# Editing a nanobody against UPF0303 protein lp_3613

The target is UPF0303 protein lp_3613 from Lactobacillaceae.

Target sequence: MMIDQNKIIGQEKNALLTHFNLDDVDKLVISLKKIGRENFDKVCILIKINKRIVFFHAGTQTTNENNLWIHKKANVVDKFDHSSLFEKAIYEENPDKFYINNGLSRRDYAIVGGGFPIGLESTGIIGSLIVSGLTDTEDHDLAYQALIDIQSQQS

Starting nanobody, numbered sequentially along the chain: QVQLQESGGGLVQAGGSLRLSCTYSGQTSGILALGWFRQAPGKERETVATILRIGDSTQYADAVKGRFTISRDNAKDTVYLEMNSLKPEDTAVYYCASETLTKDGDTYYNWGQGTQVTVSS

Predicted complex (target, then binder):
């Protein structure tokens, strides 16, 4: 299945917020719980503001492996300012080129869906939301839908 | 608003099979779950099967467990109900519905117009 790059970049633009401070982290977590339902127990979630970890959740059905994947996805978002699914889509035909062309290791980076940039309309990318534990497209969609949900509350 | 359109209903013999489809469109980003419901004449509408938008979680009414399967295809914005081993008591209008977020964080259901399923003895 070919991943639609234009859809993903559109989602990243659609998810831009007017603001995102520490109080908004609580709102995002509430949204992730509401949208994820029982899947909230199956995922790890990492939220960063300016590369500072401001929230971490280890679902009761997750293991340390999920923690390792979450950091690899975070490294992609932090380095490229795009979702990890977008980077997967760019390199879908030959994933090895992501690592070779950028001089990166699979030990530290994973182009697998679930990493999503947190951006502000007036500032640009200021953080990241990372989900790990479902399929990569489901991890991506949970992150996206939660950001859209809190965005709708800012209007 | 989410718009839902069912198809695939019809007349089938007891023991037979039928596949219902429901396409959804509009402001679909707020959908949390999709489902099939049914209403027989003179009875209240009842849940048949539900599926979360995210994850593989499904739920089924006891009367249909093991015979019906709900599934979704997010690429086609479509949810399906595979109905096997059909019985006359499965005769009803089948409705597709979405559980959708409001701006206030509450949820509500959007409903399709329904498709008739008739199972003859």
């Amino acid at each position: 299945m070919m991943i639609d790059q234009n859809k993903i970049i559109g989602q990243e633009k659609n998810a831009l917020l007017t603001h995102f401070n520490l109080d908004d982290v609580d709102k995002l977590v509430i949204s992730l719980k509401k949208i994820g339902r029982e899947n909230f127990d199956k995922v790890c979630i990492l939220i960063k503001i300016n590369k500072r970890i401001v929230f971490f959740h280890a679902g009761t059905q997750t293991t340390n492996e999920n923690n390792l994947w979450i950091h690899k996805k975070a490294n992609v978002v932090d380095k490229f300012d795009h979702s990890s699914l977008f980077e997967k889509a760019i390199y879908e035909e030959n994933p090895d080129k992501f690592y070779i062309n950028n001089g990166l290791s699979r030990r530290d980076y994973a182009i697998v869906g679930g990493g999503f940039p947190i951006g502000l309309e007036s500032t640009g990318i200021i953080g990241s939301l990372i989900v790990s534990g479902l399929t990569d497209t489901e991890d991506h969609d949970l992150a996206y839908q939660a950001l859209i949900d809190i965005q709708s509350q800012q209007s | 608003q989410v718009q839902l359109q069912e198809s695939g209903g019809g007349l089938v013999q007891a023991g037979g099979s039928l596949r219902l489809s429901c396409t959804y469109s509009g402001q679909t980003s707020g959908i949390l779950a999709l489902g099939w419901f049914r209403q027989a004449p003179g009875k209240e509408r009842e849940t048949v099967a539900t599926i979360l938008r995210i994850g593989d979680s499904t739920q089924y009414a006891d009367a249909v467990k093991g015979r019906f399967t709900i599934s979704r295809d997010n690429a086609k914005d479509t949810v399906y109900l595979e109905m096997n081993s059909l019985k006359p008591e499965d005769t009803a209008v089948y409705y597709c519905a979405s559980e959708t977020l409001t701006k206030d964080g509450d949820t509500y259901y959007n409903w399709g117009q329904g498709t008739q399923v008739t199972v003859s003895s």

The structures here are computed models, and every statement about binding is a prediction from them, not a measurement.

## Round 1: S29Y/E99Y

S29, in CDR1, only grazed target residues Q145 and I148. E99, in CDR3, formed a salt bridge with target R37. There is reason to expect that S29Y/E99Y makes binding to the target much weaker than in the reference, so the starting design stayed in place. The model settled on no reliable placement for the variant, leaving no new contacts to read. A likely factor is that tyrosine at 99 has no negative charge to pair with R37, though the two edits were not separated.

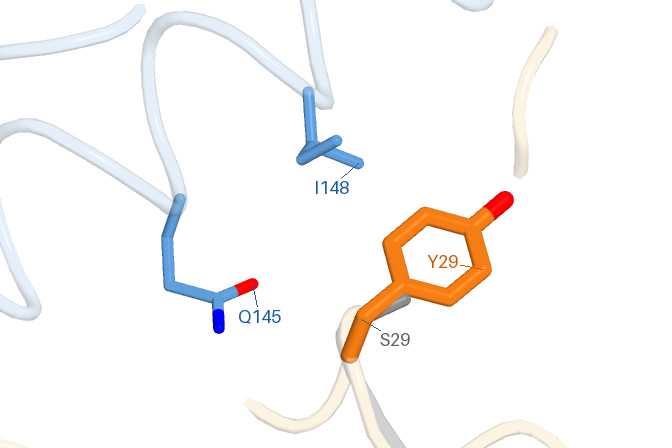
Close-up of S29Y laid onto the earlier design's pose, near target residues Q145 and I148 (old side chain gray, new one orange, target blue). In every panel, a dashed line is a polar contact in that particular model; the text goes by what most predictions agree on, which may be fewer bonds.

## Round 2: S29R/S57D

The CDR1 serine, S29, came up again, this time with S57 in CDR2, which hydrogen-bonded to target E38 and packed against it. Predicted affinity flag for S29R/S57D: DOWN, by a wide margin. The reference was unchanged. Again the variant had no trustworthy pose. Aspartate at 57 would put a negative charge beside the negative E38, and that repulsion may have contributed.

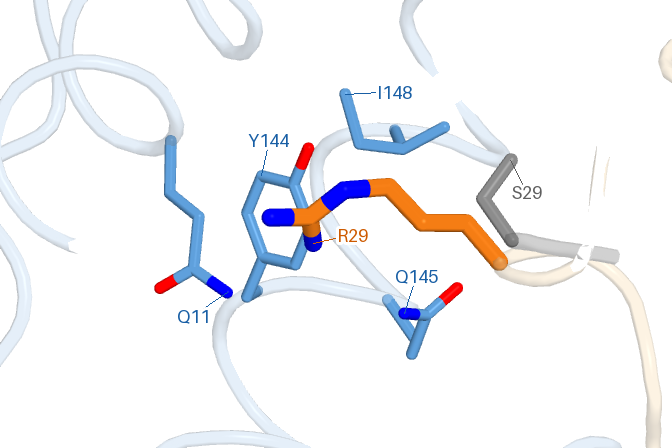
Close-up of S29R laid onto the earlier design's pose, with target residues Y144, Q145 and I148 among those drawn.

## Round 3: R53H/I54E

Both positions are in CDR2. R53 made a salt bridge with target D141 and packed on Q145. I54 hydrogen-bonded to N39 through its backbone while its side chain packed on L142. Model output for R53H/I54E: strongly impaired predicted binding to the target, and the reference held. No dependable pose emerged. Glutamate at 54 would set a charge against greasy L142, with acidic D141 and E138 nearby, which probably suits this patch poorly.

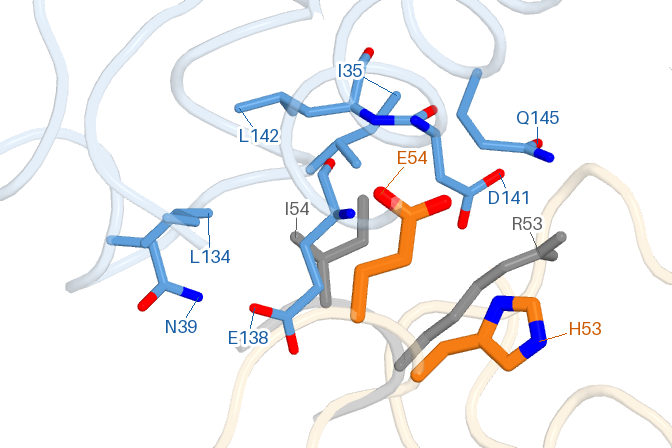
Close-up of I54E and R53H laid onto the earlier design's pose, with target residues N39, E138, D141, L142 and Q145 among those drawn.

## Round 4: S29I/G30R

These CDR1 neighbors both sat at the edge of the interface: S29 lightly touched Q145 and I148, and G30 lightly touched Q145. There is reason to expect that S29I/G30R makes binding to the target much stronger. Both edits were carried forward into a new reference.

I29 now packed on target Y144 and Q145 and added a backbone hydrogen bond to Q145. R30 still made only slight contact with Q145. Elsewhere, I31 gained a backbone hydrogen bond to Q145, R53 exchanged its packing on Q145 for a hydrogen bond, I54 packed on E138, and L32 lost its packing on R37. The greasy surface of I29 against Y144 is a plausible source of the gain, but the share owed to R30 is unknown.

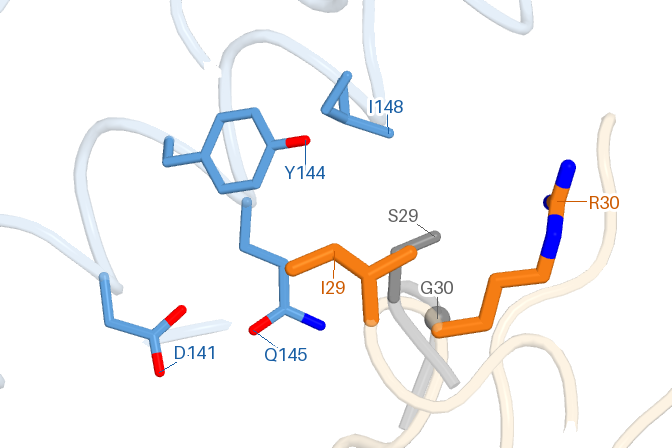
Close-up of S29I and G30R, with target residues D141, Y144, Q145 and I148.

## Round 5: D56Y/L101V

D56, in CDR2, had no steady contact with the target. L101, in CDR3, packed on K34, I35 and D149. Predicted affinity flag for D56Y/L101V: DOWN, far below the reference, which was kept. The pose was too uncertain to yield contacts. Valine is shorter than leucine and may fill the space beside I35 less well; the effect of Y56 cannot be told apart from it.

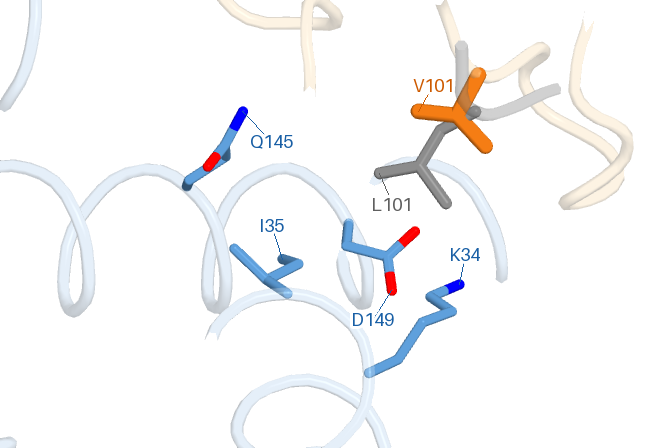
Close-up of L101V, with target residues K34, I35, Q145 and D149.

## Round 6: L32E/G55Q

L32, in CDR1, packed on target I35. G55, in CDR2, gave a backbone hydrogen bond to E138. Model output for L32E/G55Q: predicted binding to the target badly impaired. The reference did not change. With no reliable pose, the cause can only be inferred: a charged glutamate is a poor partner for greasy I35, and glutamine adds bulk where glycine had none.

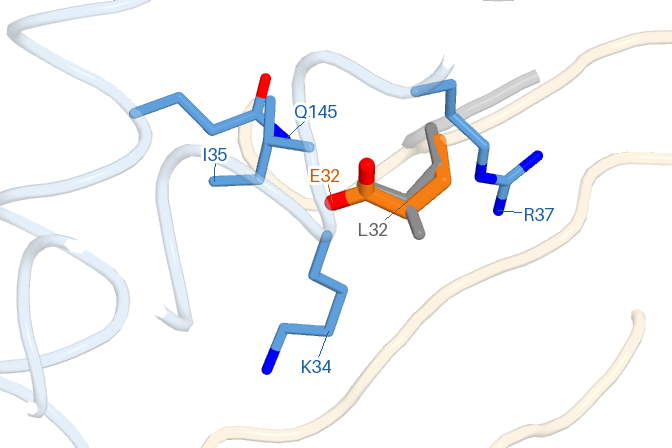
Close-up of L32E laid onto the earlier design's pose, with target residues K34, I35, R37 and Q145.

## Round 7: I29F/S57T

I29 packed on Y144 and Q145 and hydrogen-bonded to Q145 through its backbone. S57 hydrogen-bonded to E38 and packed on it. There is reason to expect that I29F/S57T makes binding to the target weaker, a plain step down rather than a collapse. I29 and S57 remained in the reference.

F29 kept the backbone hydrogen bond but packed on I148 instead of Y144 and Q145. T57 still packed on E38 without the hydrogen bond. The larger, flat ring may fit this spot less well than isoleucine, though S57T could share the blame.

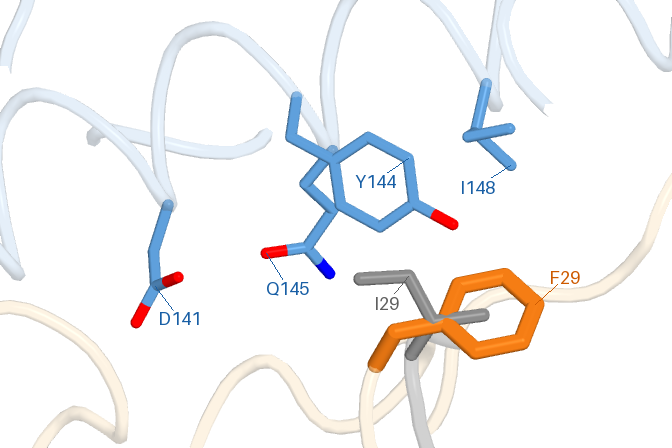
Close-up of I29F, with target residues D141, Y144, Q145 and I148.

## Round 8: L52Y/R53K

In CDR2, L52 packed on R37, while R53 held its salt bridge with D141 and its hydrogen bond to Q145. Predicted affinity flag for L52Y/R53K: DOWN, by a large margin, so neither edit was kept. Y52 packed on both R37 and E38, one residue more than leucine had reached. K53, however, had no steady contact with the target. Lysine is also positive, but it lacks arginine's broader hydrogen-bonding group, which may be why it did not replace R53.

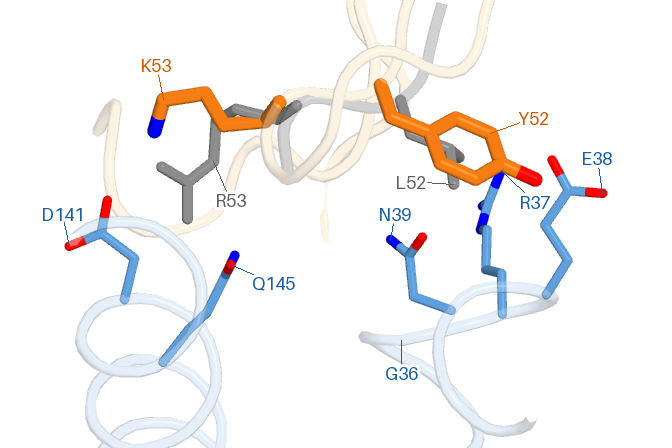
Close-up of L52Y and R53K, with target residues R37, E38, D141 and Q145 among those drawn.

## Round 9: R53K/I54Y

R53 had the same two partners, D141 and Q145. Beside it, I54 gave a backbone hydrogen bond to N39 and packed on E138, D141 and L142. Model output for R53K/I54Y: predicted binding to the target severely impaired, and the reference stood. K53 made only a glancing contact with E138. Y54 kept the hydrogen bond to N39 and the packing on E138 and D141, but not on L142, and I31 lost its backbone hydrogen bond to Q145. Losing the arginine's charged pairing is again a likely contributor.

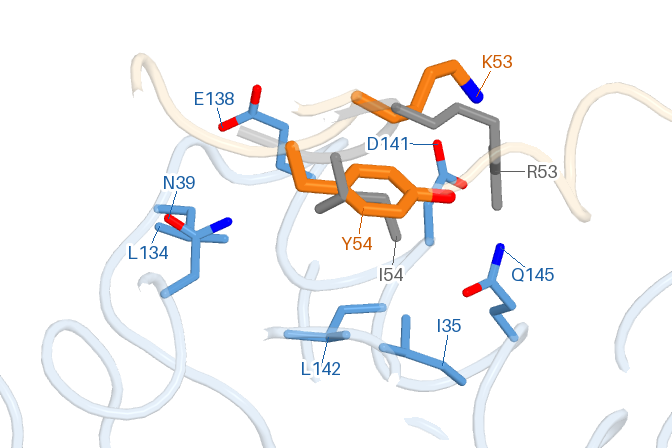
Close-up of I54Y and R53K, with target residues N39, E138, D141, L142 and Q145 among those drawn.

## Round 10: I31R/D104L

I31, in CDR1, made a backbone hydrogen bond to Q145. D104, in CDR3, only brushed Q153. There is reason to expect that I31R/D104L makes binding to the target far weaker, and the reference was retained. The variant had no dependable pose. Arginine is longer than isoleucine and charged, so it may disturb the loop even though the contact it replaced came from the backbone.

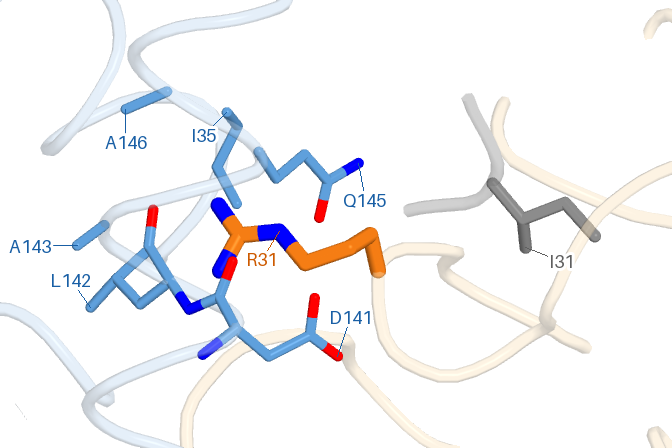
Close-up of I31R laid onto the earlier design's pose, with target residues I35, D141, L142 and Q145 among those drawn.

## Round 11: D56G/T107S

Neither D56, in CDR2, nor T107, in CDR3, had a steady contact with the target. Predicted affinity flag for D56G/T107S: UP, a clear gain. Both edits joined the reference. G56 and S107 made no steady contact either; the one recorded gain was I54 packing on Q145. The contacts do not explain the result well, and the two edits cannot be ranked against each other.

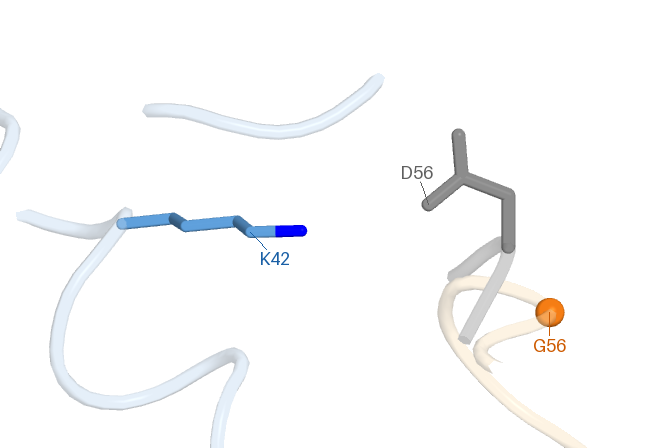
Close-up of D56G, with target residue K42.

## Round 12: G55A/S57T

G55 supplied the backbone hydrogen bond to E138, and S57 packed on E38. Model output for G55A/S57T: greatly impaired predicted binding to the target. The reference kept both original residues. No reliable pose was found. Alanine adds only a methyl group, so position 55 may have little room for any side chain, but S57T was present too.

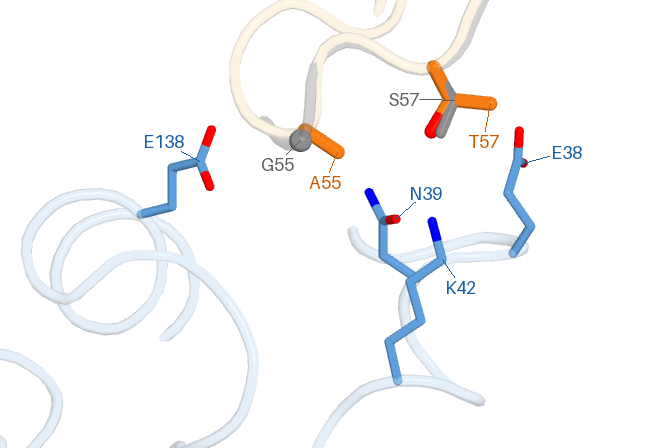
Close-up of S57T and G55A laid onto the earlier design's pose, with target residues E38, N39, K42 and E138.

## Round 13: R53T/S57G

R53 paired with D141 and hydrogen-bonded to Q145; S57 packed on E38. There is reason to expect that R53T/S57G makes binding to the target much weaker, and the reference was left alone. T53 had no steady contact, and G57 scarcely met E38. L52 gained packing on E38 and L101 on I35, evidently not enough to compensate in the model. Threonine is short and uncharged, so it cannot replace the salt bridge to D141.

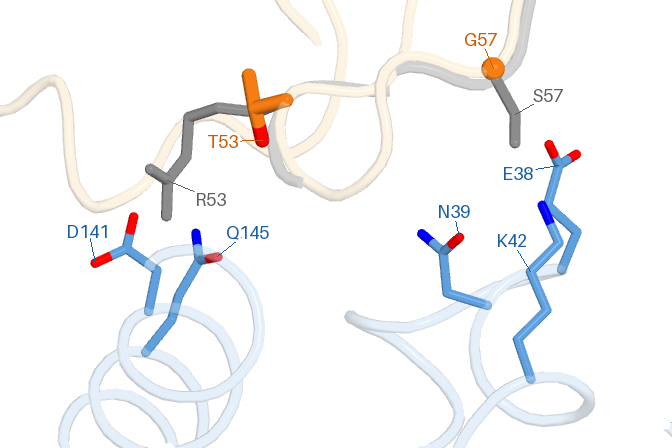
Close-up of S57G and R53T, with target residues E38, N39, K42, D141 and Q145.

## Round 14: R53K/G105T

Here R53, with its D141 and Q145 contacts, was paired with G105 in CDR3, whose backbone hydrogen-bonded to K34. Predicted affinity flag for R53K/G105T: DOWN, plainly but not drastically. The reference stayed put. K53 again lacked a steady contact. T105 packed on I30, S31 and K34 and hydrogen-bonded to D149 and Q153, while L101 gained packing on I35 and K103 lost its backbone hydrogen bond to S152. The new contacts did not make up for the losses, of which the arginine's salt bridge is probably one that matters.

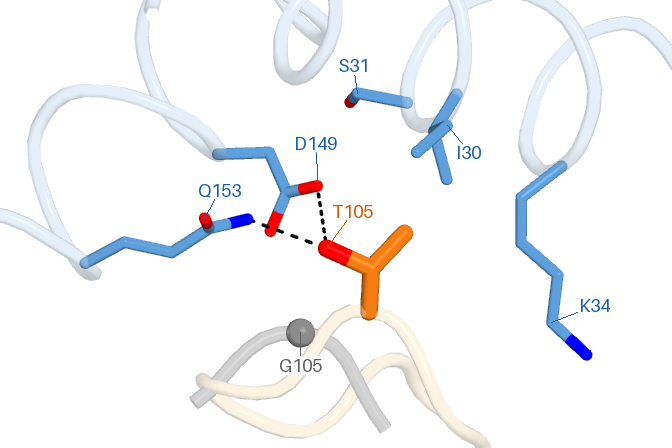
Close-up of G105T, with target residues I30, S31, K34, D149 and Q153.

## Round 15: I31Y/D106E

I31 offered its backbone hydrogen bond to Q145, and D106, in CDR3, had no steady contact. Model output for I31Y/D106E: predicted binding to the target heavily impaired, so the reference was unaltered. The model gave no trustworthy pose. Tyrosine is bulkier than isoleucine, and that extra size may be the difficulty at 31.

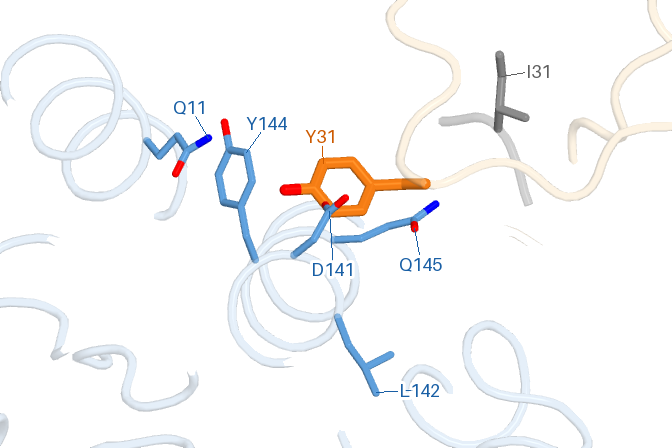
Close-up of I31Y laid onto the earlier design's pose, with target residues D141, L142, Y144 and Q145 among those drawn.

## Round 16: L52Q/I54A

L52 packed on R37. I54 combined its backbone hydrogen bond to N39 with packing on D141, L142 and Q145. There is reason to expect that L52Q/I54A makes binding to the target much weaker, and the reference was kept. No pose could be relied on. Alanine removes most of the greasy side chain that covered L142, a likely cost, with L52Q as a possible second one.

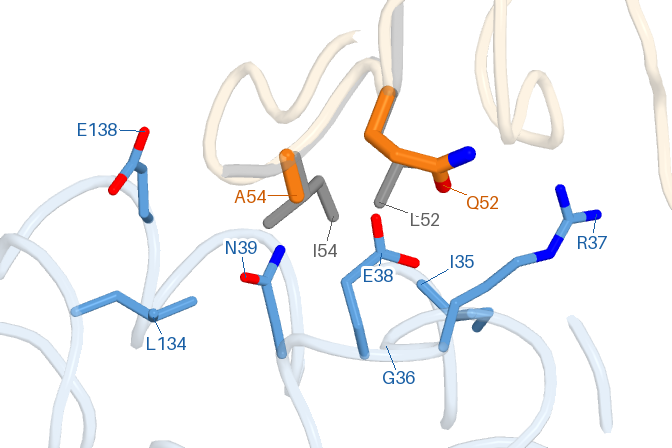
Close-up of I54A and L52Q laid onto the earlier design's pose, with target residues R37, E38, N39 and E138 among those drawn.

## Round 17: I29S/G105F

I29 packed on Y144 and Q145 and hydrogen-bonded to Q145 through its backbone; G105 hydrogen-bonded to K34 the same way. Predicted affinity flag for I29S/G105F: DOWN, by a wide margin, and the reference was not replaced. The pose was again unreliable. Serine gives up isoleucine's greasy surface, and phenylalanine adds a large ring where glycine sat; either could be responsible.

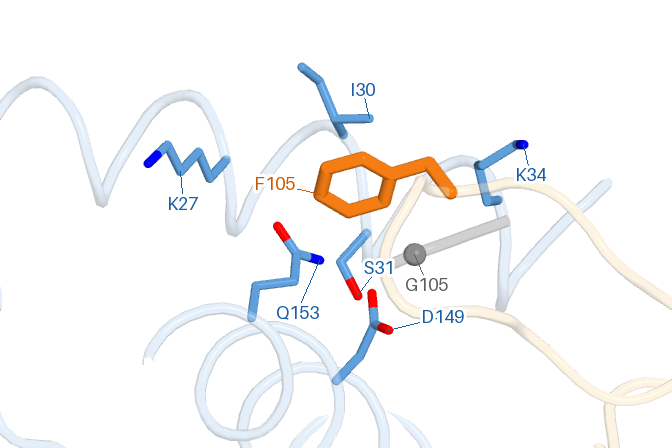
Close-up of G105F, with target residues K34, D149 and Q153 among those drawn.

## The final design

The best design is the reference from round 11, carrying S29I, G30R, D56G and T107S. It is predicted to bind far better than the start, with moderate confidence in its modelled interface.

Final sequence: QVQLQESGGGLVQAGGSLRLSCTYSGQTIRILALGWFRQAPGKERETVATILRIGGSTQYADAVKGRFTISRDNAKDTVYLEMNSLKPEDTAVYYCASETLTKDGDSYYNWGQGTQVTVSS

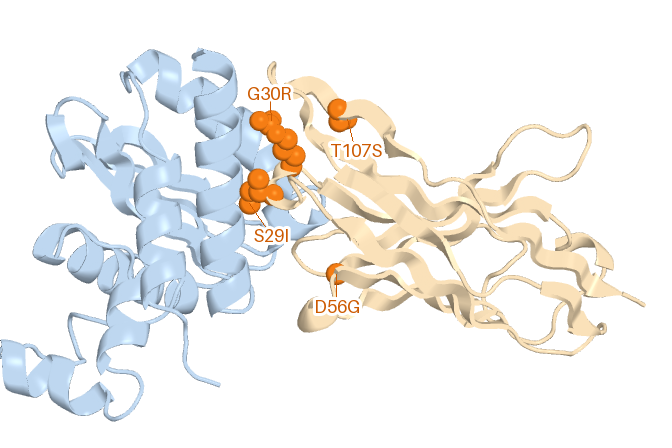
The whole final complex, with the target pale blue, the binder pale orange, and the side chains that differ from the start shown as orange spheres.

## What this target wants from a binder

The predictions favor a positive anchor at 53 facing target D141 and Q145. Histidine, threonine and lysine all accompanied losses there, lysine in three different pairings, so arginine looks specifically suited, although it was never changed alone.

Around that anchor, they favor greasy side chains of moderate size. Isoleucine at 29 suits Y144 and Q145 better than serine, arginine or the aromatic residues appeared to. Isoleucine at 54 covers L142, where glutamate, tyrosine and alanine all fared worse. Leucines at 32, 52 and 101 meet I35, R37 and K34 with D149, respectively, and no replacement tried at them helped.

Some positions seem to matter for their backbone. Glycine at 55 and 105, and isoleucine at 31, hydrogen-bond to E138, K34 and Q145; larger residues at each came with weaker predicted binding. At 57, small serine beside E38 is the safest choice, and a negative charge there is best avoided. E99 is worth keeping for its salt bridge with R37, on the evidence of one paired edit.

Position 56 touches nothing steadily, yet glycine there, together with S107, accompanied a gain that the contacts leave largely unexplained. Because every round changed two residues, these preferences are best treated as leads, and single edits would be the way to separate them.